# A nanobody against polyhydroxyalkanoic acid synthase

The starting design is a nanobody modelled with its CDR1 and CDR3 loops against polyhydroxyalkanoic acid synthase from Methylobacterium, possibly just one domain of the enzyme.

Target sequence: MAKPLVVVIPYQIGRAEARRRIDARLGQGRDLVQKAGLTMQDPVWDGDTLAFVVGAMGQTVTGTIAVDDEAARVEVKLPMLLGMFSGKVGQVIADKGGELFAA

Starting nanobody: EVQLVESGGGLVEAGGSLRLSCVASGLRIRLYNMAWFRQVPGQEREFVSHIEGNDGSTYYADSVKGRFTISRDNAKNAMYLQMNELKPDDTAVYYCAARLQIIGVNDRNLKYRFWGQGTQVTVSS

This is the structural model for those sequences.
């Protein structure tokens, strides 16, 4: 079974601004995924939760970004074969998320 | 600016108790994983205890389990370490630290982003 990786990224910018910054960066995110040789389906908002799907080496990685007033909760479901990378993936999400939501 | 300020260190006889405090500003401890580390000069920093931001779950190094208790007061934005049954081997500078919550991975290799200045604990025989 895939284990979810969850990163909580606090911010002071508020829900609306956090969502605006995520939307502004979707193109850049898609470009980075494609440069890494991966595929990405178009992300979809359901309320304040963005859902995304990335294809990697015959595996499917799914995730969500749930945005609230004081933090974003990023959840990523890594396939069991990719579980050894969860620590690094989590740290990258924390670093990049912290940068994205900096005041 | 984030600041973590430790207090409550001092000199105590073996078998005694101390309570350390860490007061945070510039971050809300409820949204972070908070930890205590300690360091003896010339040695690597040693993990002591942490408390998870999301649910308050606590974890302890084997060397302190049963003797030390980590707690927090979110309203005061403060974390505490109650240290009982102190031993000379507990002598160290104790540091408060904070990192983002990363759930579902082994915490040993995760980097703490914010650190306090430390408070000295000295346990005499």

Residues are numbered sequentially along each chain, not by an antibody scheme. In the binder's CDR3, Gln101 and Ile103 form backbone hydrogen bonds with Val8 and Val6 of a target strand. Binder Leu100, Ile102 and Val105 lie against that strand or the neighbouring helix. In CDR1, Leu31 and Tyr32 rest on target Pro10, while Arg28 and Arg30 form salt bridges with target Glu70.

Every structure here is predicted, and every binding outcome is computed from those structures rather than measured. Each step changes the incumbent, the best design so far, and is compared with it.

## The two contact loops

Step 1 makes p.Ile102Arg and p.Val105Phe, and the predicted effect on binding is a large decrease. Binder Ile102 lay against target Val7 and Gly90, and Val105 against Ser86 and Gly87. The variant cannot be placed reliably. Glycines let a partner come close to a helix, so a long charged side chain or a bulky ring may not fit, though either change could be responsible. Both are dropped.

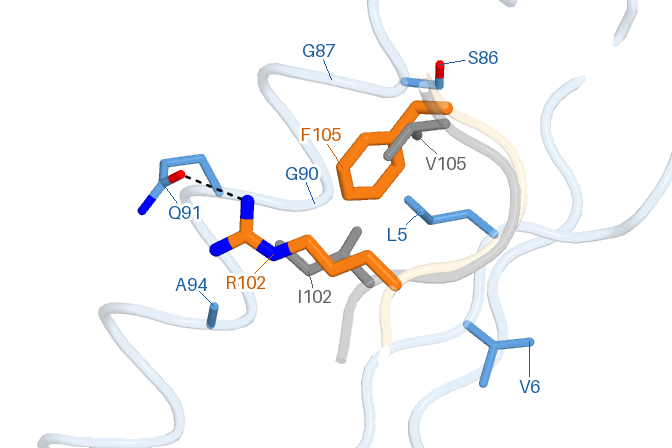
The sites of p.Ile102Arg and p.Val105Phe near target Ser86, Gly87 and Gly90, with old side chains gray, new ones orange and target residues blue. These views use one predicted model apiece and draw its polar contacts as dashes; only those that persist from model to model count as bonds in the text.

Following p.Arg30Ser and p.Asn33Asp in step 2, predicted binding is reduced. Serine loses the salt bridge to target Glu70, and binder position 33 has no stable contact before or after. Elsewhere, contacts rearrange, and binder Tyr32 and Gln101 lose their hold on target Pro10 and Val8. Making CDR1 more negative near a glutamate is a plausible cause. The incumbent stays.

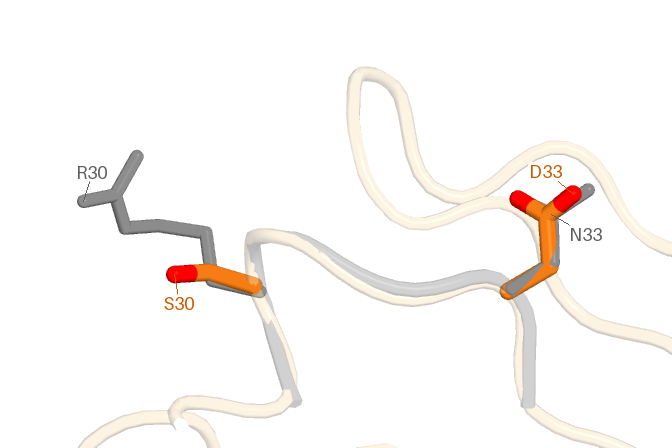
The p.Arg30Ser and p.Asn33Asp changes, with the old binder laid onto the new pose and no target residue close enough to draw.

In the p.Gly26Gln and p.Arg28Ile variant of step 3, the modelled interaction is greatly weakened. Binder Gly26 grazed target Gln12 and Arg28 paired with Glu70, but now no dependable pose emerges. Isoleucine cannot form a salt bridge, and glutamine lacks glycine's backbone freedom. Either might matter, and neither change is kept.

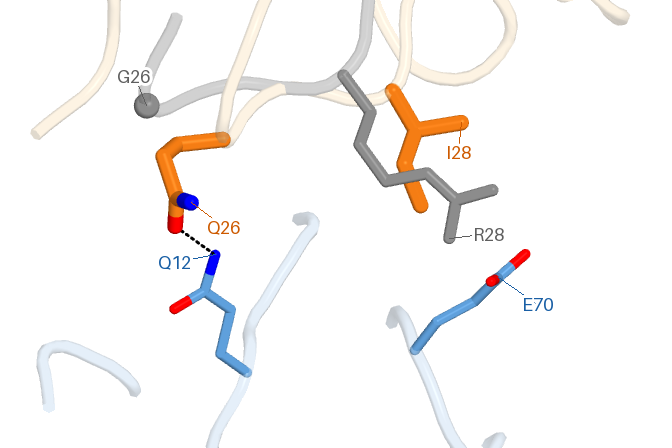
The p.Gly26Gln and p.Arg28Ile changes beside target Gln12 and Glu70.

With p.Leu31Asn and p.Leu100Tyr in step 4, the binder is predicted to grip better. Tyr100 keeps leucine's contacts with target Pro10 and Ala94 and adds Ile9 and Gly98, so its broad ring appears to suit the nonpolar surface between strand and helix. Binder Asn31 only brushes Pro10, where leucine sat firmly. This step cannot separate the two effects, and both changes enter the incumbent.

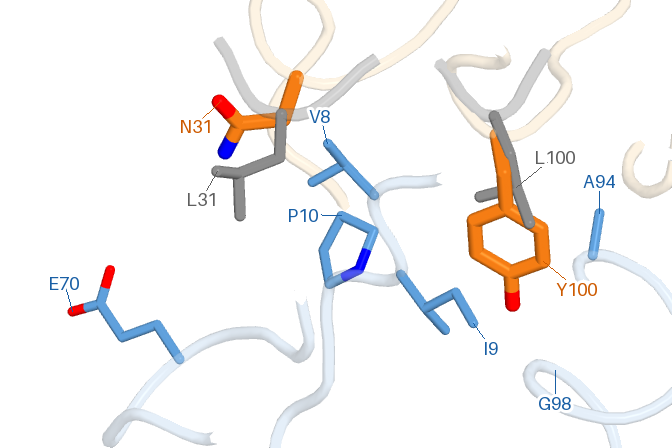
The p.Leu31Asn and p.Leu100Tyr changes around target Ile9, Pro10, Ala94 and Gly98.

## CDR3 along the strand and helix

Step 5 evaluates p.Ile103Phe and p.Leu110Asn, which help predicted binding. Like isoleucine, Phe103 lies on target Val6 and bonds to its backbone, while position 110 gives up faint contacts with target Gly87 and Gln91. The gains appear elsewhere: binder Asn109 meets Gly87, and Arg113 settles on Ala94 and forms a salt bridge with Asp95. Other contacts go, including Tyr100's with target Gly98. The loop may be reseating on the helix, and both changes carry forward.

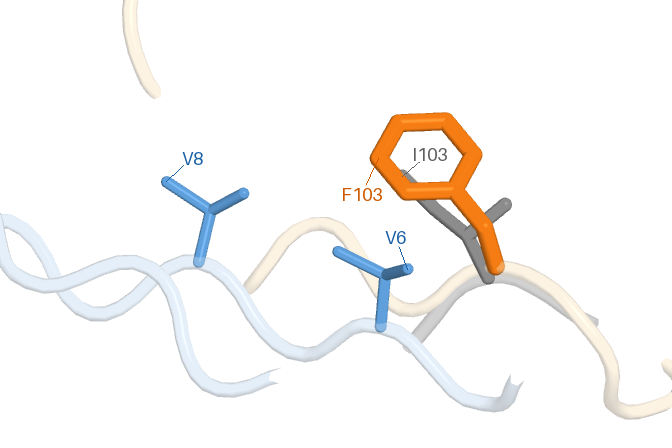
The p.Ile103Phe change beside target Val6 and Val8.

For p.Tyr100Ile in step 6, the computed result is a large decrease in binding. Isoleucine reaches target Ile9 and Ala94 but misses Pro10, and binder Arg113 loses its salt bridge with Asp95. Being hydrophobic seems insufficient here without the shape to reach the proline. Tyrosine stays.

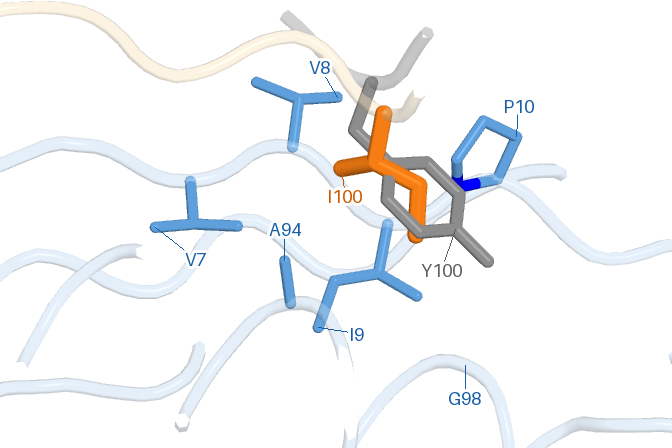
The p.Tyr100Ile change among target Ile9, Pro10 and Ala94.

Following p.Gly104Met in step 7, predicted binding is sharply reduced. Glycine lightly touched target Pro4 and Ser86, whereas methionine grazes Lys3, and binder Arg113 leaves Ala94. These small differences hardly explain the size of the loss. The loop may need glycine's flexibility or compactness, and the incumbent keeps it.

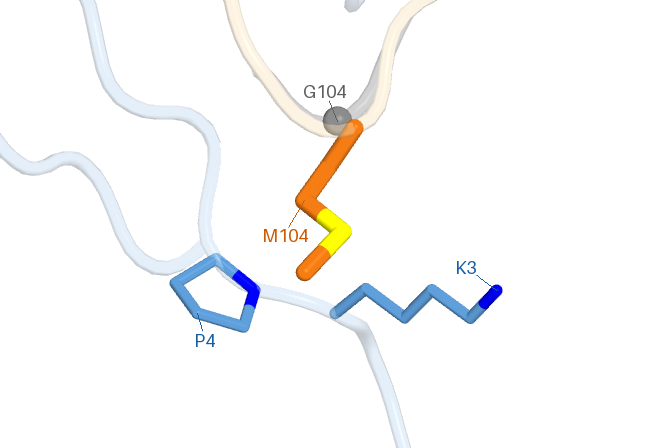
The p.Gly104Met change near target Lys3 and Pro4.

In step 8's p.Ile102Leu and p.Arg113Pro variant, the modelled interaction is much weaker. Leucine keeps the contact with target Val7 and adds Gly90. Proline loses arginine's contact with target Ala94 and its salt bridge with Asp95, and it also constrains the backbone. That makes proline the likelier culprit, although it is not tested alone. Both changes are discarded.

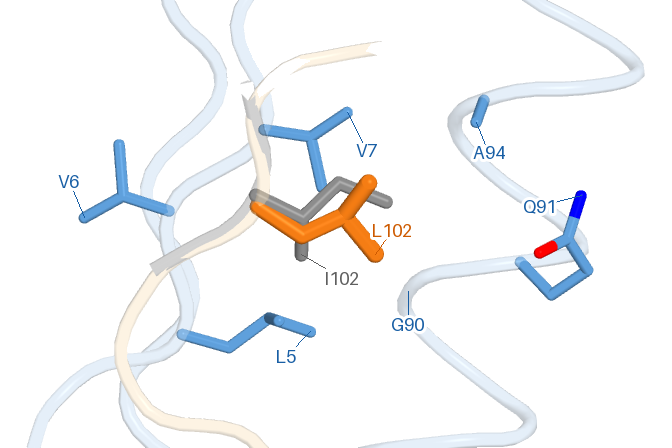
The p.Ile102Leu change near target Val7 and Gly90.

## Around target Pro10 and the strand

With p.Asn31Leu in step 9, the binder is expected to grip better. Asn31 had settled onto target Pro10, but leucine lies against both Pro10 and Glu70. Binder Arg28 also closes in on Glu70, Gln101 rests on target Val8, and Arg113 hydrogen-bonds to Gln91. A nonpolar side chain probably suits the proline ring better than an amide does. Leucine returns to the incumbent, and its advantage suggests that Tyr100 drove the gain in step 4.

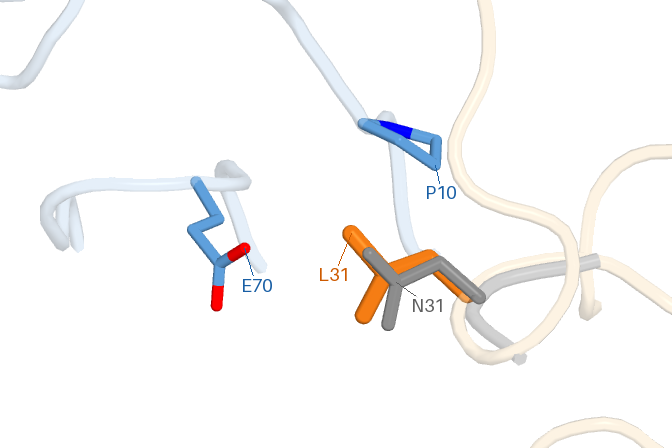
The p.Asn31Leu change against target Pro10 and Glu70.

Step 10 evaluates p.Ile102Tyr and p.Gly104Met, which badly hurt predicted binding. Tyrosine keeps target Val7, adds Gly90 and bonds to the backbone of Gln91, while methionine rests on Leu5. Yet binder Asn109 and Arg113 lose their hydrogen bonds to Gln91, and Val105 leaves target Ser86. Methionine already fared poorly alone, so tyrosine's share is unclear. The incumbent stands.

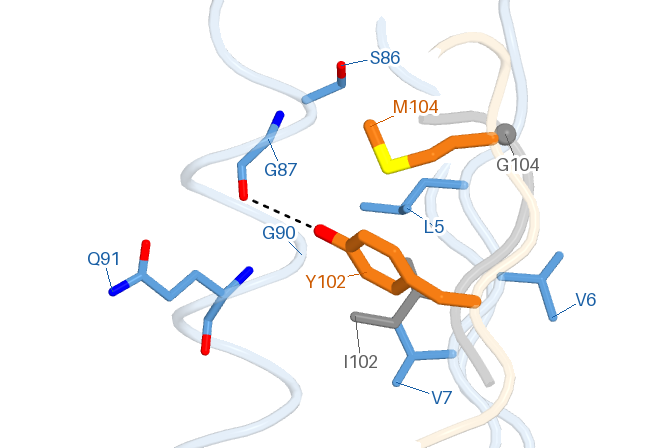
The p.Ile102Tyr and p.Gly104Met changes near target Leu5, Val7, Gly90 and Gln91.

For p.Tyr100Ala and p.Phe103Ile in step 11, the prediction is a large decrease in binding. Alanine touches target Ile9 and Ala94 but not Pro10, while Ile103 preserves the contacts with Val6. Binder Ile102 gains helix contacts as Val105 and Asn109 lose them. The missing proline contact echoes step 6, though position 103 may contribute. Both aromatic residues stay.

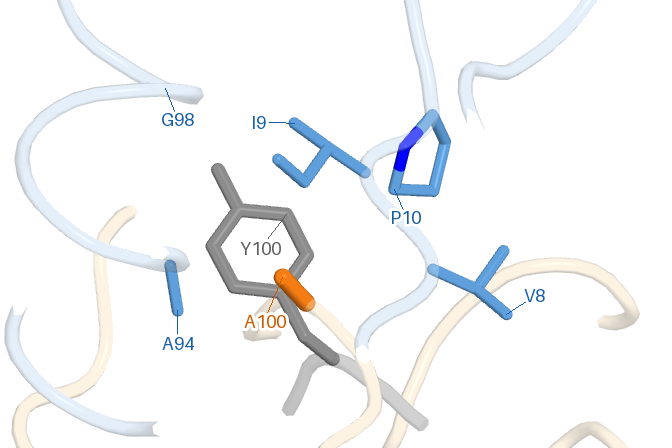
The p.Tyr100Ala change near target Ile9, Pro10 and Ala94.

## CDR1 and the neighbouring patch

Following p.Arg28Thr in step 12, predicted binding is essentially unaltered. Arginine had a salt bridge with target Glu70 and a hydrogen bond to the backbone of Tyr11, whereas threonine only skims Gln12 and Glu70. Such exposed polar contacts may contribute little, especially with binder Arg30 still present. This also suggests that the lost salt bridge alone does not explain step 3. With no gain, the incumbent keeps arginine.

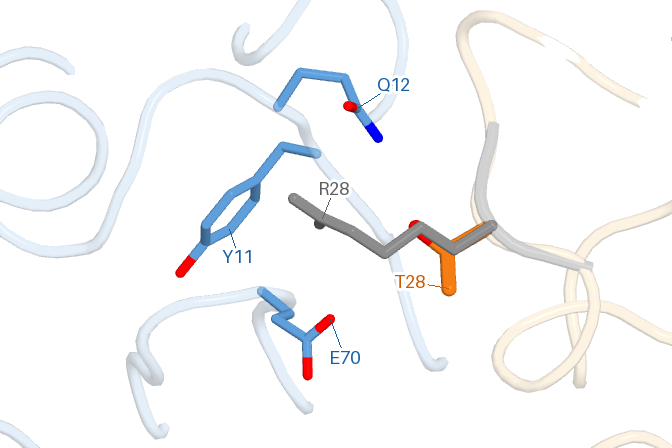
The p.Arg28Thr change beside target Tyr11, Gln12 and Glu70.

In the p.Tyr32Ser variant of step 13, the modelled interaction is weakened. Tyrosine lay against target Pro10, which serine scarcely reaches, and binder Arg113 loses its hydrogen bond to Gln91. Aromatic rings stack well on proline, so the lost cover is a likely cause. Tyr32 is retained.

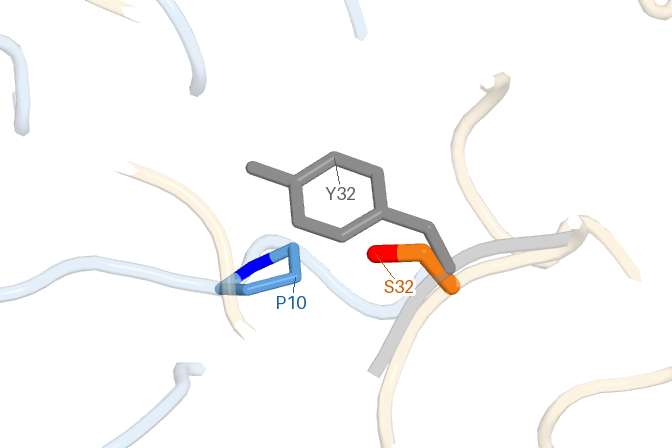
The p.Tyr32Ser change next to target Pro10.

With p.Arg28Thr and p.Tyr100Glu in step 14, the binder is predicted to grip far worse. Thr28 merely brushes target Gln12. Glu100 keeps target Ala94 but loses Ile9 and Pro10, and binder Asn109 and Arg113 no longer hydrogen-bond to Gln91. Since threonine alone was neutral, the loss points to glutamate, whose charge is probably ill suited to this nonpolar patch. Neither change is adopted.

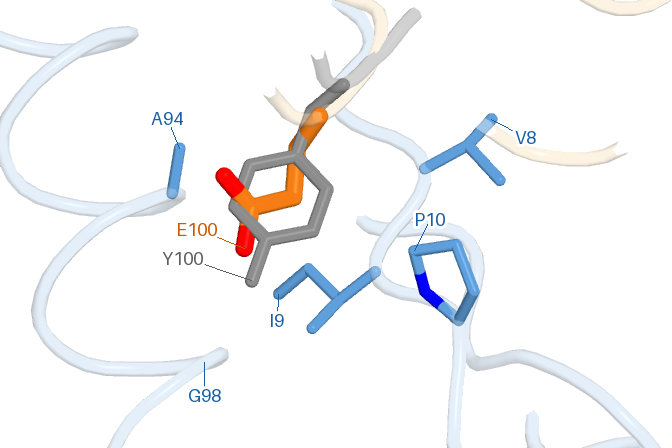
The p.Tyr100Glu change near target Ile9, Pro10 and Ala94.

## The flanks of the interface

Step 15 evaluates p.Phe103Thr and p.Gly104Ser, which greatly hurt predicted binding. Threonine keeps the contacts with target Val6 and adds a hydrogen bond to its backbone, while serine rests on Leu5. However, binder Val105 and Arg113 lose target Ser86 and Ala94, respectively. Losing the ring, the glycine or both may unsettle the loop on the helix. The incumbent is unchanged.

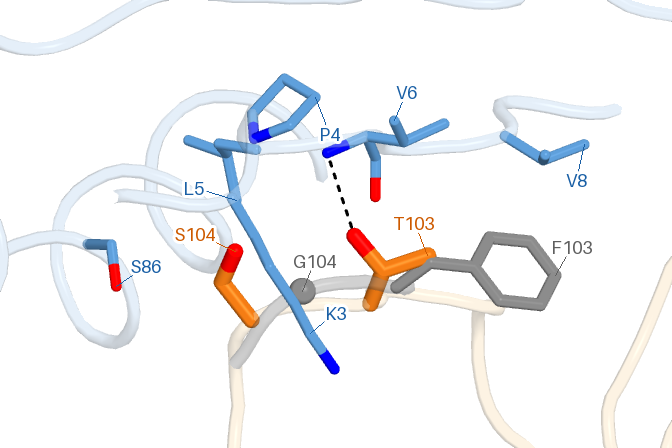
The p.Phe103Thr and p.Gly104Ser changes near target Leu5, Val6 and Ser86.

For p.Gly104Glu in step 16, the computed result is a decrease in binding. Glutamate lies against target Lys3 without forming a salt bridge, replacing glycine's light contacts with Pro4 and Ser86. Binder Val105 again leaves Ser86. A second, chemically different side chain faring poorly on its own supports a need for glycine, which stays.

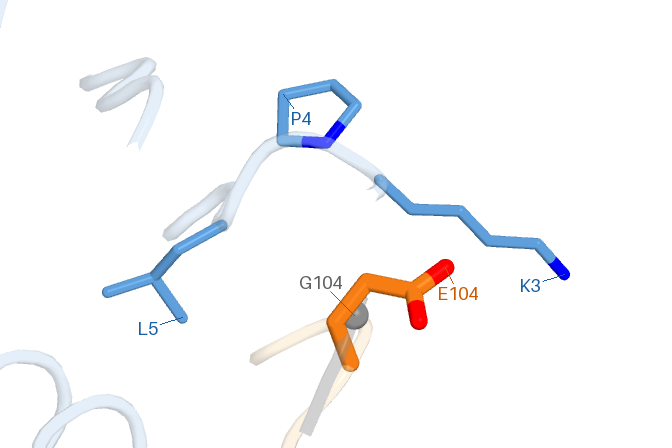
The p.Gly104Glu change beside target Lys3 and Pro4.

Following p.Arg28Lys and p.Leu31Phe in step 17, predicted binding is reduced. Lysine keeps the salt bridge with target Glu70 but loses the close packing there and the bond to Tyr11. Phenylalanine touches target Pro10 and Glu70, as leucine did. Because position 28 tolerated threonine, the larger ring may be at fault, but the contacts do not settle this. Both changes are dropped.

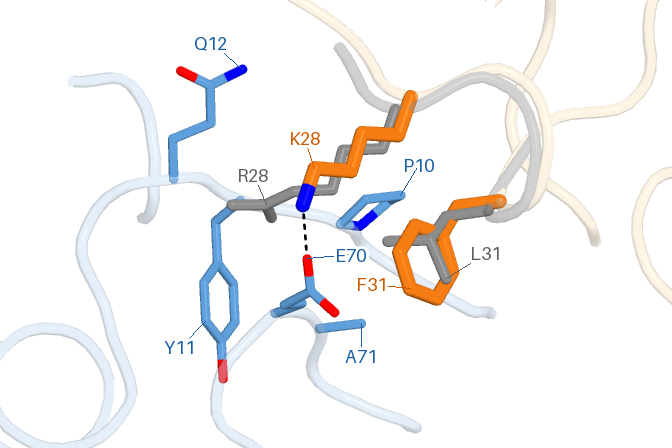
The p.Arg28Lys and p.Leu31Phe changes near target Pro10, Tyr11 and Glu70.

## The interface as a whole

The best design is the incumbent from step 9, which differs from the start by p.Leu100Tyr, p.Ile103Phe and p.Leu110Asn. Its interface is modelled confidently, and it is predicted to bind far better than the starting design.

Final nanobody: EVQLVESGGGLVEAGGSLRLSCVASGLRIRLYNMAWFRQVPGQEREFVSHIEGNDGSTYYADSVKGRFTISRDNAKNAMYLQMNELKPDDTAVYYCAARYQIFGVNDRNNKYRFWGQGTQVTVSS

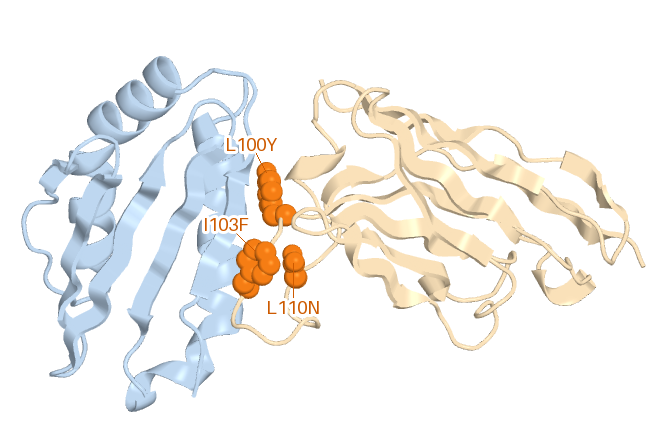
The final complex, with the target pale blue, the binder pale orange and side chains that differ from the start as orange spheres.

The predictions favor a binder that covers target Pro10 with Leu31, Tyr32 and especially Tyr100, whose ring also reaches Ile9 and Ala94. They favor a CDR3 that pairs its backbone with the target strand through Gln101 and Phe103, followed by Gly104. The evidence from paired changes is less certain, but supports Phe103 together with Asn110, compact nonpolar residues at 102 and 105, and Arg30 and Arg113 opposite target Glu70 and Asp95. Binder position 28 can give up its charge.

The predictions argue against a small or charged residue, or isoleucine, at binder position 100, against the small polar residues tried at 31 and 32, and against replacing Gly104. They also give little reward for a new local contact when the rest of CDR3 loses its hold on the target helix.